# Substitutions in a minibinder for a mycobacterial S1 peptidase domain

A valine on an exposed strand, with two phenylalanines nearby, marks this site on a peptidase S1 domain-containing protein from Mycobacteriaceae. Nothing here is assayed: all structures and effects on binding are model predictions.

Target sequence: MAAALGALLLTAAPAHADTDIKDHPAPALAPGVAIATFNSDSTAADACTAGWLVHTGDGQAGVLTAGHCFHGGGAAFATSSRTVEGIGRFIEHEHSGSRGEDSDIALLGIGNFPSAKQLPTDTRIIGIRPVVAPADPGHLSQGQTLCHFGQASGLQCGPVTRVTGTKVEFAAPADTGDSGGPVYYRDSDGTARPVGIAIRGDNTGTVAELIRPWLTRWNLAVDTTTANAATAVGQQTGR

Starting binder, 69 residues: GKKARFTKEILRHLAPYLDFESRIYILKQVGNIIYFLYKRGDERKIISLDEKTGKVTAEDADPNLEPEE

Predicted starting complex, target first:
């Protein structure tokens, strides 16, 4: 069966005005920020989206993305309309089974620079939507509304159509470039409750890798937004 | 005029200057030439990209140079 589903290749760039939320210049690395990755000899670039910020049990900062975003280039870069900045290196990457059907997830290590460089981070999706702890395991159901955010499609939401032990499918459109972006449901106050990362999609739906098994396997905890910051953002955005 | 912004095509041209410790800022565009500030630790370079030809050049710059906020 074929390798990764076209996710390795660049897609058409969105033709969007300066007010496009997905082109929002983030002051820091955050879930939903655009990232660029490269093949091992840096002859081709791929576009993906940063997923959830995490830490390992021993304190290594990281960010999740899709496994098929790894093409042999060790480093990844946060991109915005006006800046490109190195994030760190891939620590873990899994892209197994036919078109990632078994696994499609990666962990970028943040920092560990030989220099004194600091990379600021923000737990809020694109610096706006606060993030809380993931939901209890195994309680997604058909019809529940999920959202994702990615550099190609911005914010898209739709009802769950299928859940397995490793994946969730929901009827929100996605495009190449969205891979790796946060998939979540919203609590009543607008905060994001992590579910997964986007790994495939088209104009009818999105497939997400569920993160809970990988949080366990890789000994990770999702970085969450503090209560004071979450309250202030909710009041300002109304989302 | 239009302000330059990072695109996948620009990123591909800049690939030789991208590493995990670097940060690149768009400074300005004059005609077909986009100027960038490259920062890596104390290292600073001004990178020029001719959008028409794809030619990229780089010159060392003042190590204290910072982008305008």
């Amino acid at each position: 069966m074929a390798a990764a589903l076209g996710a390795l290749l660049l897609t058409a760039a969105p033709a969007h005005a300066d007010t496009d939320i997905k082109d929002h210049p983030a002051p820091a690395l955050a879930p939903g920020v655009a990232i660029a990755t490269f093949n091992s000899d840096s002859t081709a670039a791929d576009a993906c989206t940063a997923g959830w910020l995490v830490h390992t049990g021993d304190g290594q900062a990281g960010v999740l993305t899709a496994g098929h975003c790894f093409h042999g280039g060790g480093a990844a870069f946060a991109t915005s309309s006006r800046t490109v900045e190195g994030i760190g290196r891939f620590i873990e990457h899994e892209h197994s089974g036919s078109r990632g059907e078994d696994s499609d997830i990666a962990l970028l290590g943040i920092g560990n620079f030989p220099s004194a460089k600091q990379l600021p981070t923000d737990t809020r999706i694109i610096g706006i939507r606060p993030v809380v702890a993931p939901a209890d395991p195994g309680h997604l159901s058909q019809g529940q509304t999920l959202c994702h955010f990615g550099q190609a499609s911005g914010l898209q939401c739709g009802p769950v159509t299928r859940v397995t032990g490793t994946k969730v499918e929901f009827a929100a459109p996605a495009d190449t470039g969205d891979s790796g972006g946060p998939v979540y449901y919203r609590d009543s106050d607008g905060t994001a409750r992590p579910v997964g990362i986007a790994i495939r999609g088209d104009n009818t739906g999105t497939v997400a890798e569920l993160i809970r098994p990988w949080l366990t396997r890789w000994n990770l905890a999702v970085d969450t937004t503090t209560a004071n910051a979450a309250t202030a953002v909710g009041q300002q955005t109304g989302r | 005029g239009k302000k330059a912004r990072f695109t996948k095509e620009i990123l591909r041209h800049l690939a030789p200057y991208l590493d995990f410790e670097s940060r690149i800022y768009i400074l300005k565009q004059v005609g077909n030439i986009i100027y960038f500030l490259y920062k890596r630790g104390d290292e600073r370079k001004i990178i020029s990209l001719d959008e028409k030809t794809g030619k990229v050049t780089a010159e060392d710059a003042d190590p204290n140079l910072e982008p305008e906020e």

The valine is target V84, and the phenylalanines are F38 and F77. The binder's first strand pairs with the target backbone at R82, V84 and G86, while its first helix and adjoining loops lie alongside. Each variant is compared with the template, the best design so far.

## K3→I + F6→H

Should K3→I + F6→H be adopted, the target is predicted to be held more weakly. In the template, binder K3 only grazes target R82, while F6 rests against R82, T83 and V84. The variant has no reliable pose. A more polar ring may suit that surface poorly, but the substitutions cannot be separated.

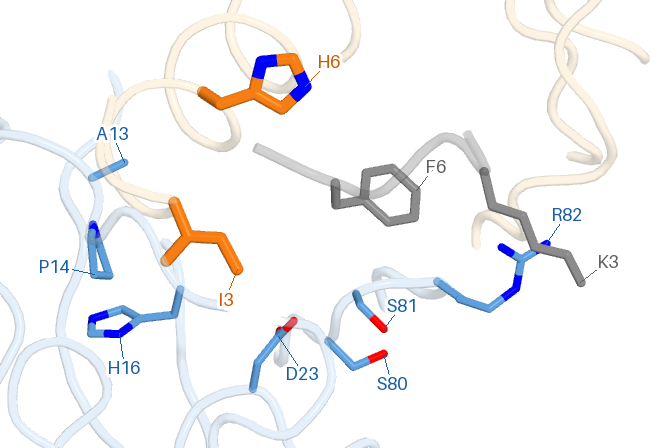
F6→H + K3→I, overlaid on the template pose near target S80, S81 and R82, with old side chains gray, new ones orange and target residues blue. Only one of the repeated predictions is pictured each time, with dashes for its possible hydrogen bonds; a bond that most other predictions lack is treated as absent in the text.

## E21→N + S22→T

E21→N + S22→T likely leaves complex formation about unaffected. The binder shifts, losing hydrogen bonds from E21 to target S115 and from S22 to the target G86 backbone. Binder K8 gains a salt bridge with target D46, and F20 reaches target A75, perhaps compensating. The template stays.

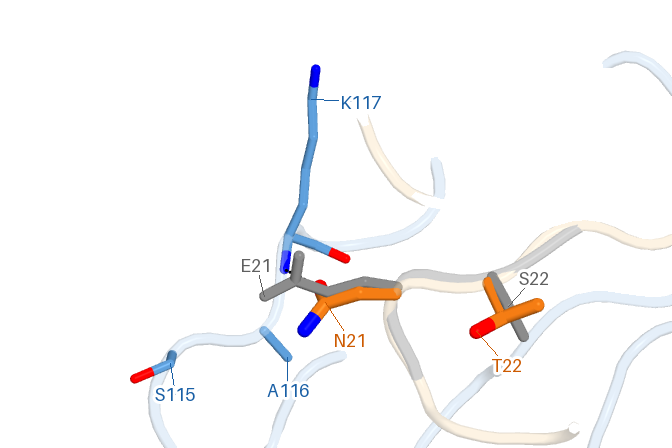
E21→N + S22→T near target S115, A116 and K117, with the old binder overlaid on the new pose.

## F6→S

Predicted affinity following F6→S turns out much lower, and no dependable pose emerges. Serine could still make the backbone hydrogen bond to target S81, so the probable cost is the nonpolar bulk that covers target R82, T83 and V84.

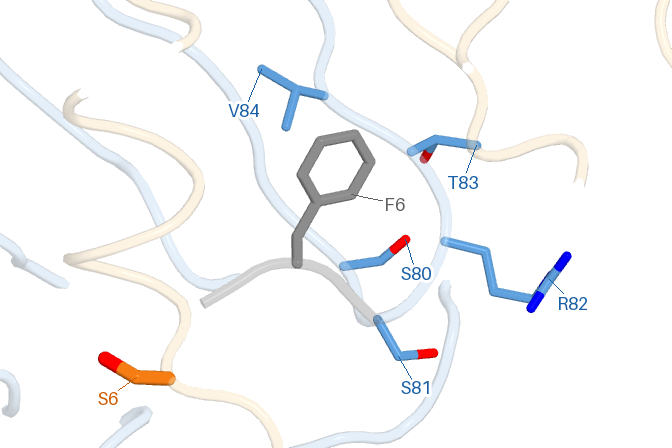
F6→S, overlaid on the template pose beside target S80 through V84.

## L11→F + F20→Q

What L11→F + F20→Q does to modelled binding is reduce it sharply. In the template, binder L11 touches target V84, and F20 lies against G88, R89, F113 and P114. The variant finds no settled placement. Crowding at 11, added polarity at 20, or both could be responsible.

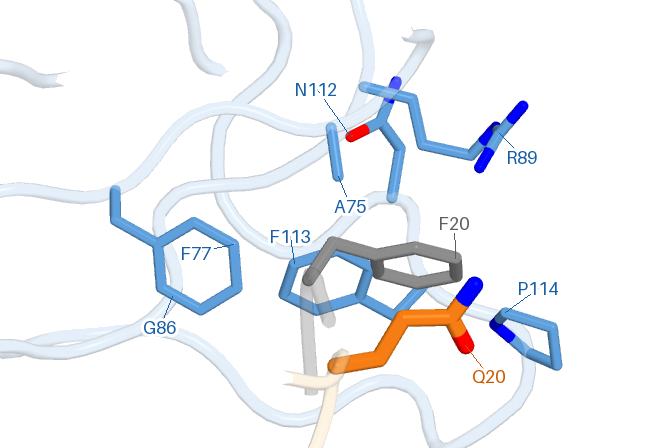
F20→Q among target A75, F77, R89, F113 and P114.

## E21→R

In the E21→R variant, computed recognition of the target is far poorer than in the template. Binder E21 leans on target F113 and P114 and hydrogen-bonds to S115, whereas arginine yields no credible pose. Its length and positive charge may be unwelcome near target K117.

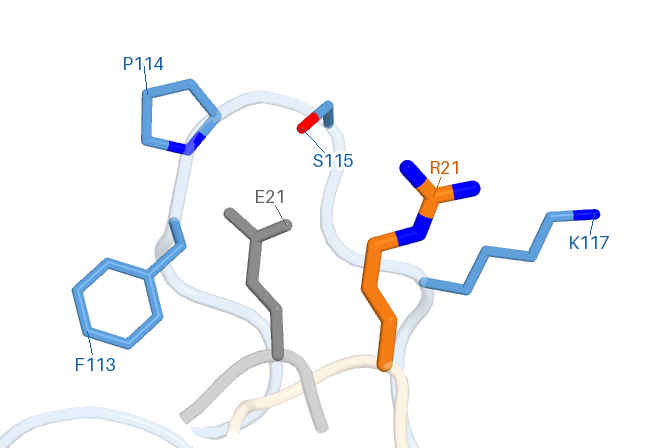
E21→R beside target F113, P114, S115 and K117.

## F6→M

Predicted binding strength for F6→M seems far higher than for the template. Methionine keeps the backbone bond to target S81 and the contacts with R82 through V84, and now packs against S81 too. Binder I24 also settles onto target V84. A flexible nonpolar chain plausibly follows this surface better than a rigid ring. This variant becomes the template.

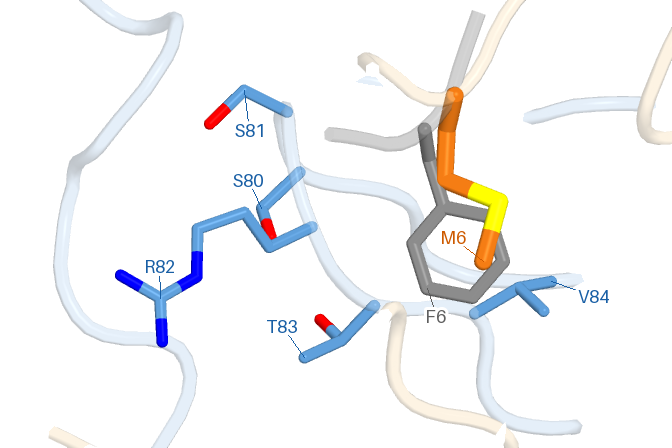
F6→M along target S80 through V84.

## L18→P + F20→E

Should L18→P + F20→E be adopted, the target is expected to be held far more weakly. Template L18 covers target F38, F77 and V84, and F20 sits by A75 and F113. The variant cannot be placed reliably. Proline constrains the loop and glutamate puts charge on a largely nonpolar surface, so either might do the damage.

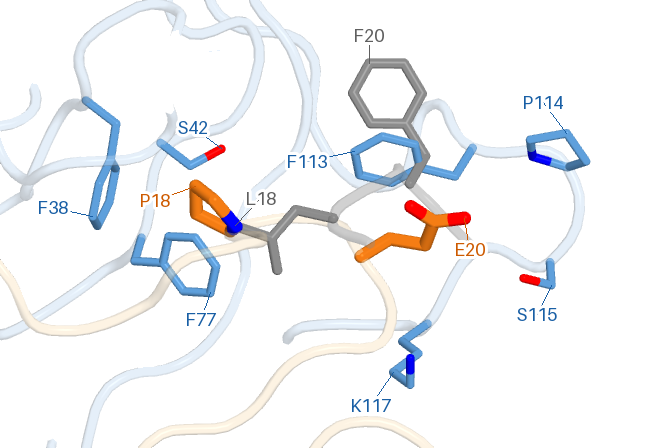
L18→P + F20→E near target F38, F77, F113 and P114.

## L18→I

L18→I likely disfavors complex formation strongly. Leucine's fit against target F38, F77 and V84 gives way to an uncertain pose. The two side chains are equal in size, so branching closer to the backbone may be the difficulty in this template.

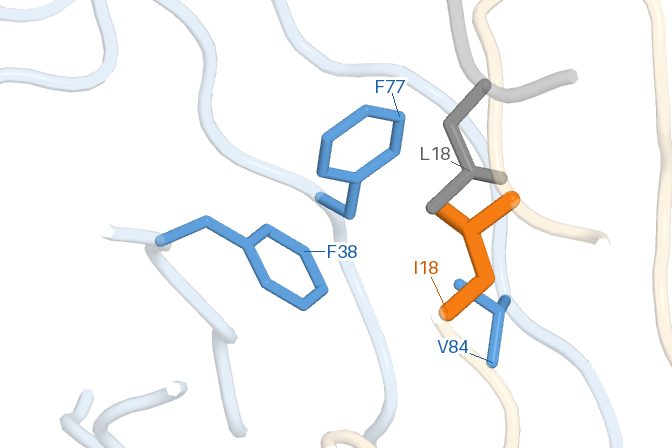
L18→I facing target F38, F77 and V84.

## M6→Y + E21→Q

Computed affinity following M6→Y + E21→Q turns out much lower, with no trustworthy pose. Tyrosine puts a rigid ring back where methionine follows target S81 through V84. Glutamine removes the charge from a residue that hydrogen-bonds to target S115. Their separate effects are unknown.

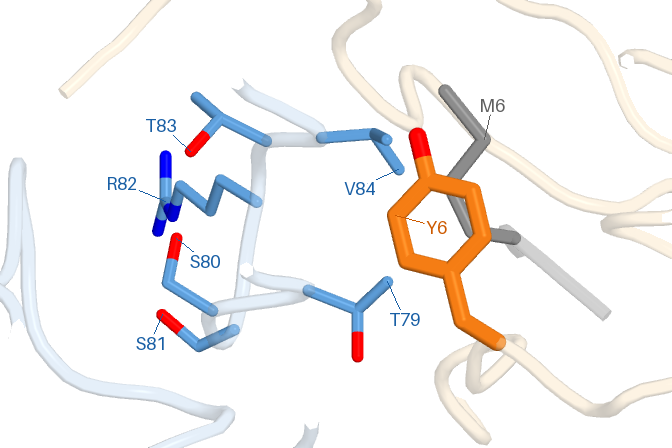
M6→Y beside target T79 through V84.

## I24→Y

What I24→Y does to predicted binding is reduce it greatly. Binder I24 both pairs with the backbone of target V84 and touches its side chain. Tyrosine gives no convincing pose, possibly because its ring is too large to fit beside the paired strands.

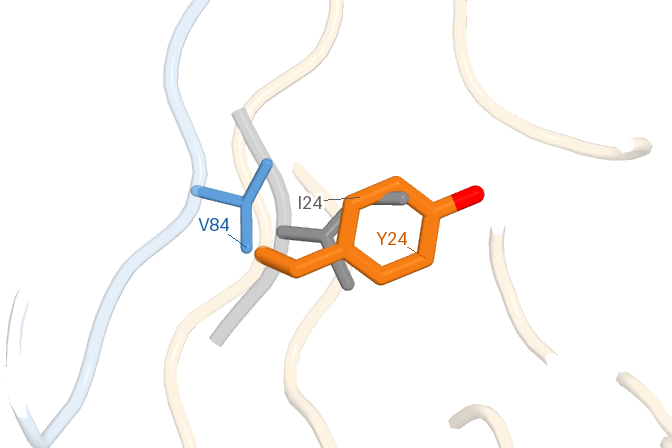
I24→Y next to target V84.

## F20→L + E21→N

In the F20→L + E21→N variant, modelled recognition is greatly improved over the template. Binder L20 gives up a backbone bond to target K117 but adds F77 and G86 to its contacts with A75, G88, R89 and F113. Binder N21 touches target F113 and bonds to the P114 backbone in place of S115. Binder R5 also gains a salt bridge with target D20. The smaller side chains may let the loop seat more closely, and both are carried forward.

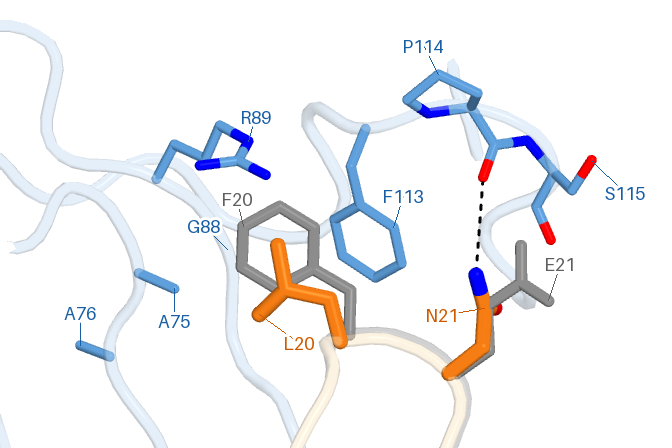
F20→L + E21→N near target A75, G88, R89, F113 and P114.

## A4→R

Predicted binding strength for A4→R seems lower than for the template. Alanine only brushes target S81 and R82. The new R4 forms a backbone hydrogen bond to R82, and binder R5 gains contact with S81. These gains do not explain the decline.

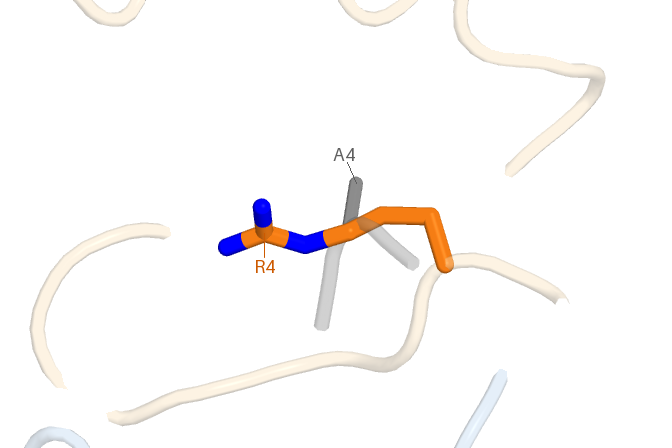
A4→R, with no target residue close enough to be drawn.

## L18→I + I26→E

Should L18→I + I26→E be adopted, the target is predicted to be held about equally tightly. Binder I18 retains target F38, F77 and V84, while E26 keeps the strand pairing with R82 and adds a salt bridge to it. Binder M6 and L11 reach target T79 and A36, respectively, but M6 lets go of S81 and R5 loses target D20. Isoleucine at 18 is thus tolerated here, whether through E26 or the changed template. Neither substitution is kept.

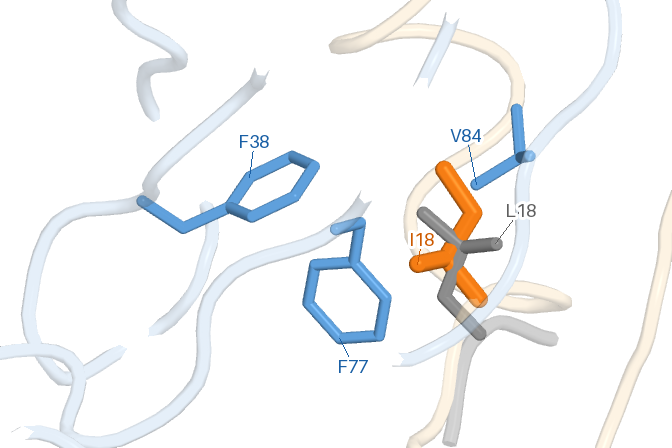
L18→I against target F38, F77 and V84.

## K3→E + L20→F

K3→E + L20→F likely disfavors complex formation by a wide margin. Binder position 3 has no lasting target contact either way. Phenylalanine at 20 loses target F77 and G86, and the salt bridge from binder R5 to target D20 disappears. This points toward leucine fitting better, though the charge reversal at 3 may contribute.

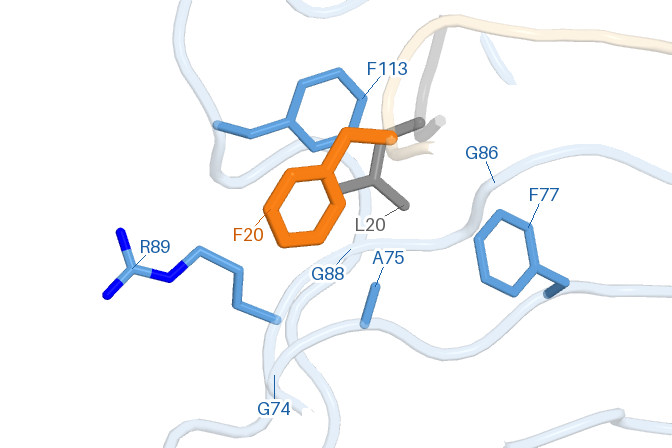
L20→F among target A75, F77, G86, R89 and F113.

## R5→I

Predicted affinity following R5→I turns out essentially unchanged. Arginine pairs with target D20 but also sits near the like charge of target K22, so its net value may be small. Isoleucine rests on target S81 instead, and binder M6 loses contact with R82. The template keeps R5.

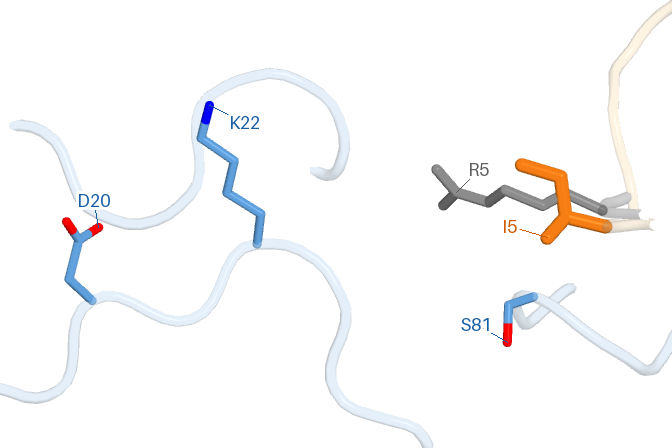
R5→I near target D20, K22 and S81.

## L18→F

What L18→F does to computed binding is reduce it severely. The ring still meets target F38, F77 and V84, but binder R5, L11 and R12 lose target D20, V84 and T43, respectively. The extra bulk may prop the helix away from the surface.

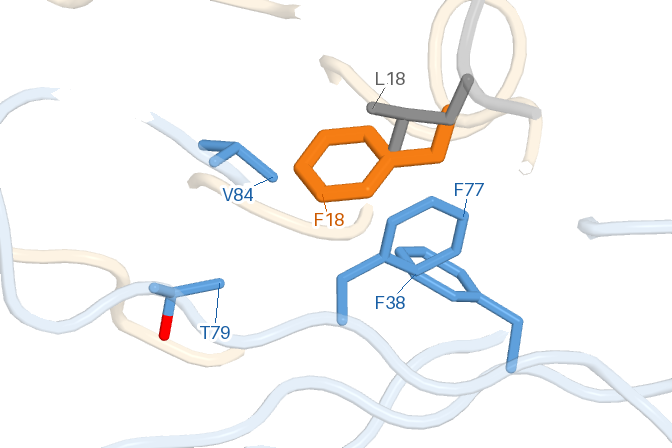
L18→F beside target F38, F77, T79 and V84.

## Y25→E

In the Y25→E variant, predicted recognition is improved over the template. Both side chains lie against target T83, and binder R23 now joins them. A negative charge near target R82 might help, but no new salt bridge appears and the contacts explain little. This variant becomes the template.

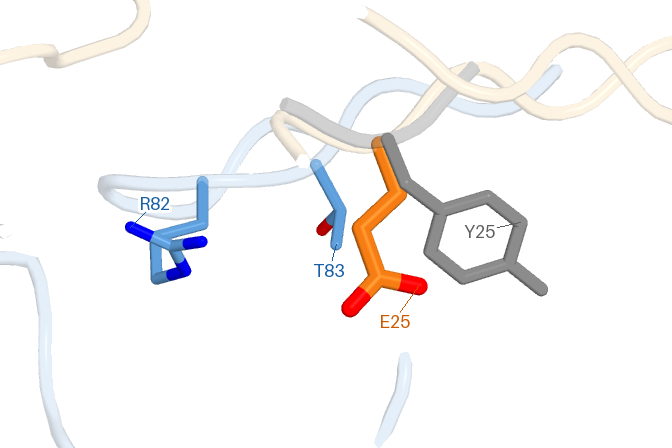
Y25→E beside target R82 and T83.

## R5→P

Modelled binding strength for R5→P seems lower than for the template. Proline gives up the salt bridge to target D20 and scarcely reaches S81, while binder M6 loses a backbone bond to target K22. Since isoleucine drops the same bridge without evident cost, backbone restriction is the likelier cause. R5 stays.

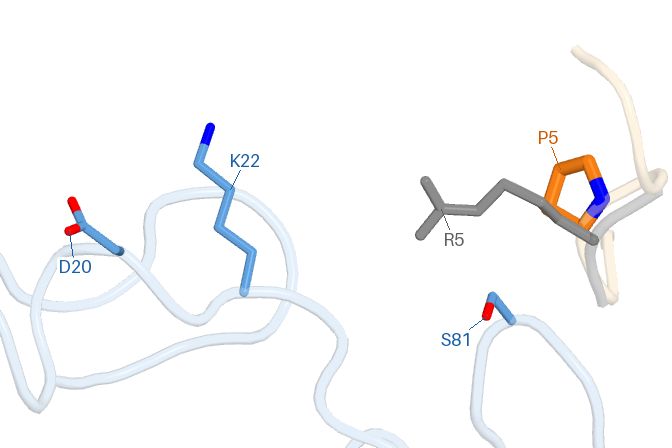
R5→P near target D20, K22 and S81.

## The resulting design

The best design carries F6→M + F20→L + E21→N + Y25→E. It is predicted to bind far better than the start, with a confidently modelled interface.

Final binder: GKKARMTKEILRHLAPYLDLNSRIEILKQVGNIIYFLYKRGDERKIISLDEKTGKVTAEDADPNLEPEE

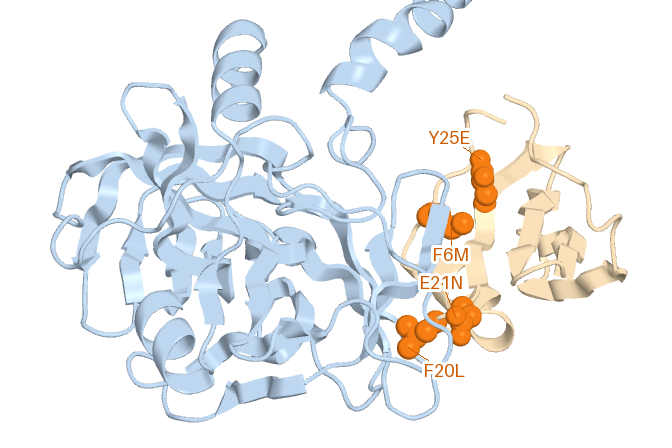
The whole complex, with the target pale blue, the binder pale orange and side chains that differ from the start as orange spheres.

## What the target wants

The predictions favor a binder strand that pairs with target R82 and V84 through I26 and I24, flanked by medium-sized aliphatic side chains. Binder position 6 prefers methionine along target S81 through V84. Position 18 does most consistently with leucine against target F38, F77 and V84, a valine that binder L11 also covers. Leucine at 20, tested together with asparagine at 21, suits the surface running from target F77 to F113 and P114.

On the polar rim, binder R23 pairs with target E85 and glutamate is favored over tyrosine at 25, while the salt bridge from R5 appears dispensable.

The predictions argue against aromatic rings at binder positions 18 and 24, and probably at 6 and 20. They also disfavor serine at 6, arginine at 4 or 21, and proline at 5. Polar residues at 20 fare badly too, although they appear only alongside other substitutions.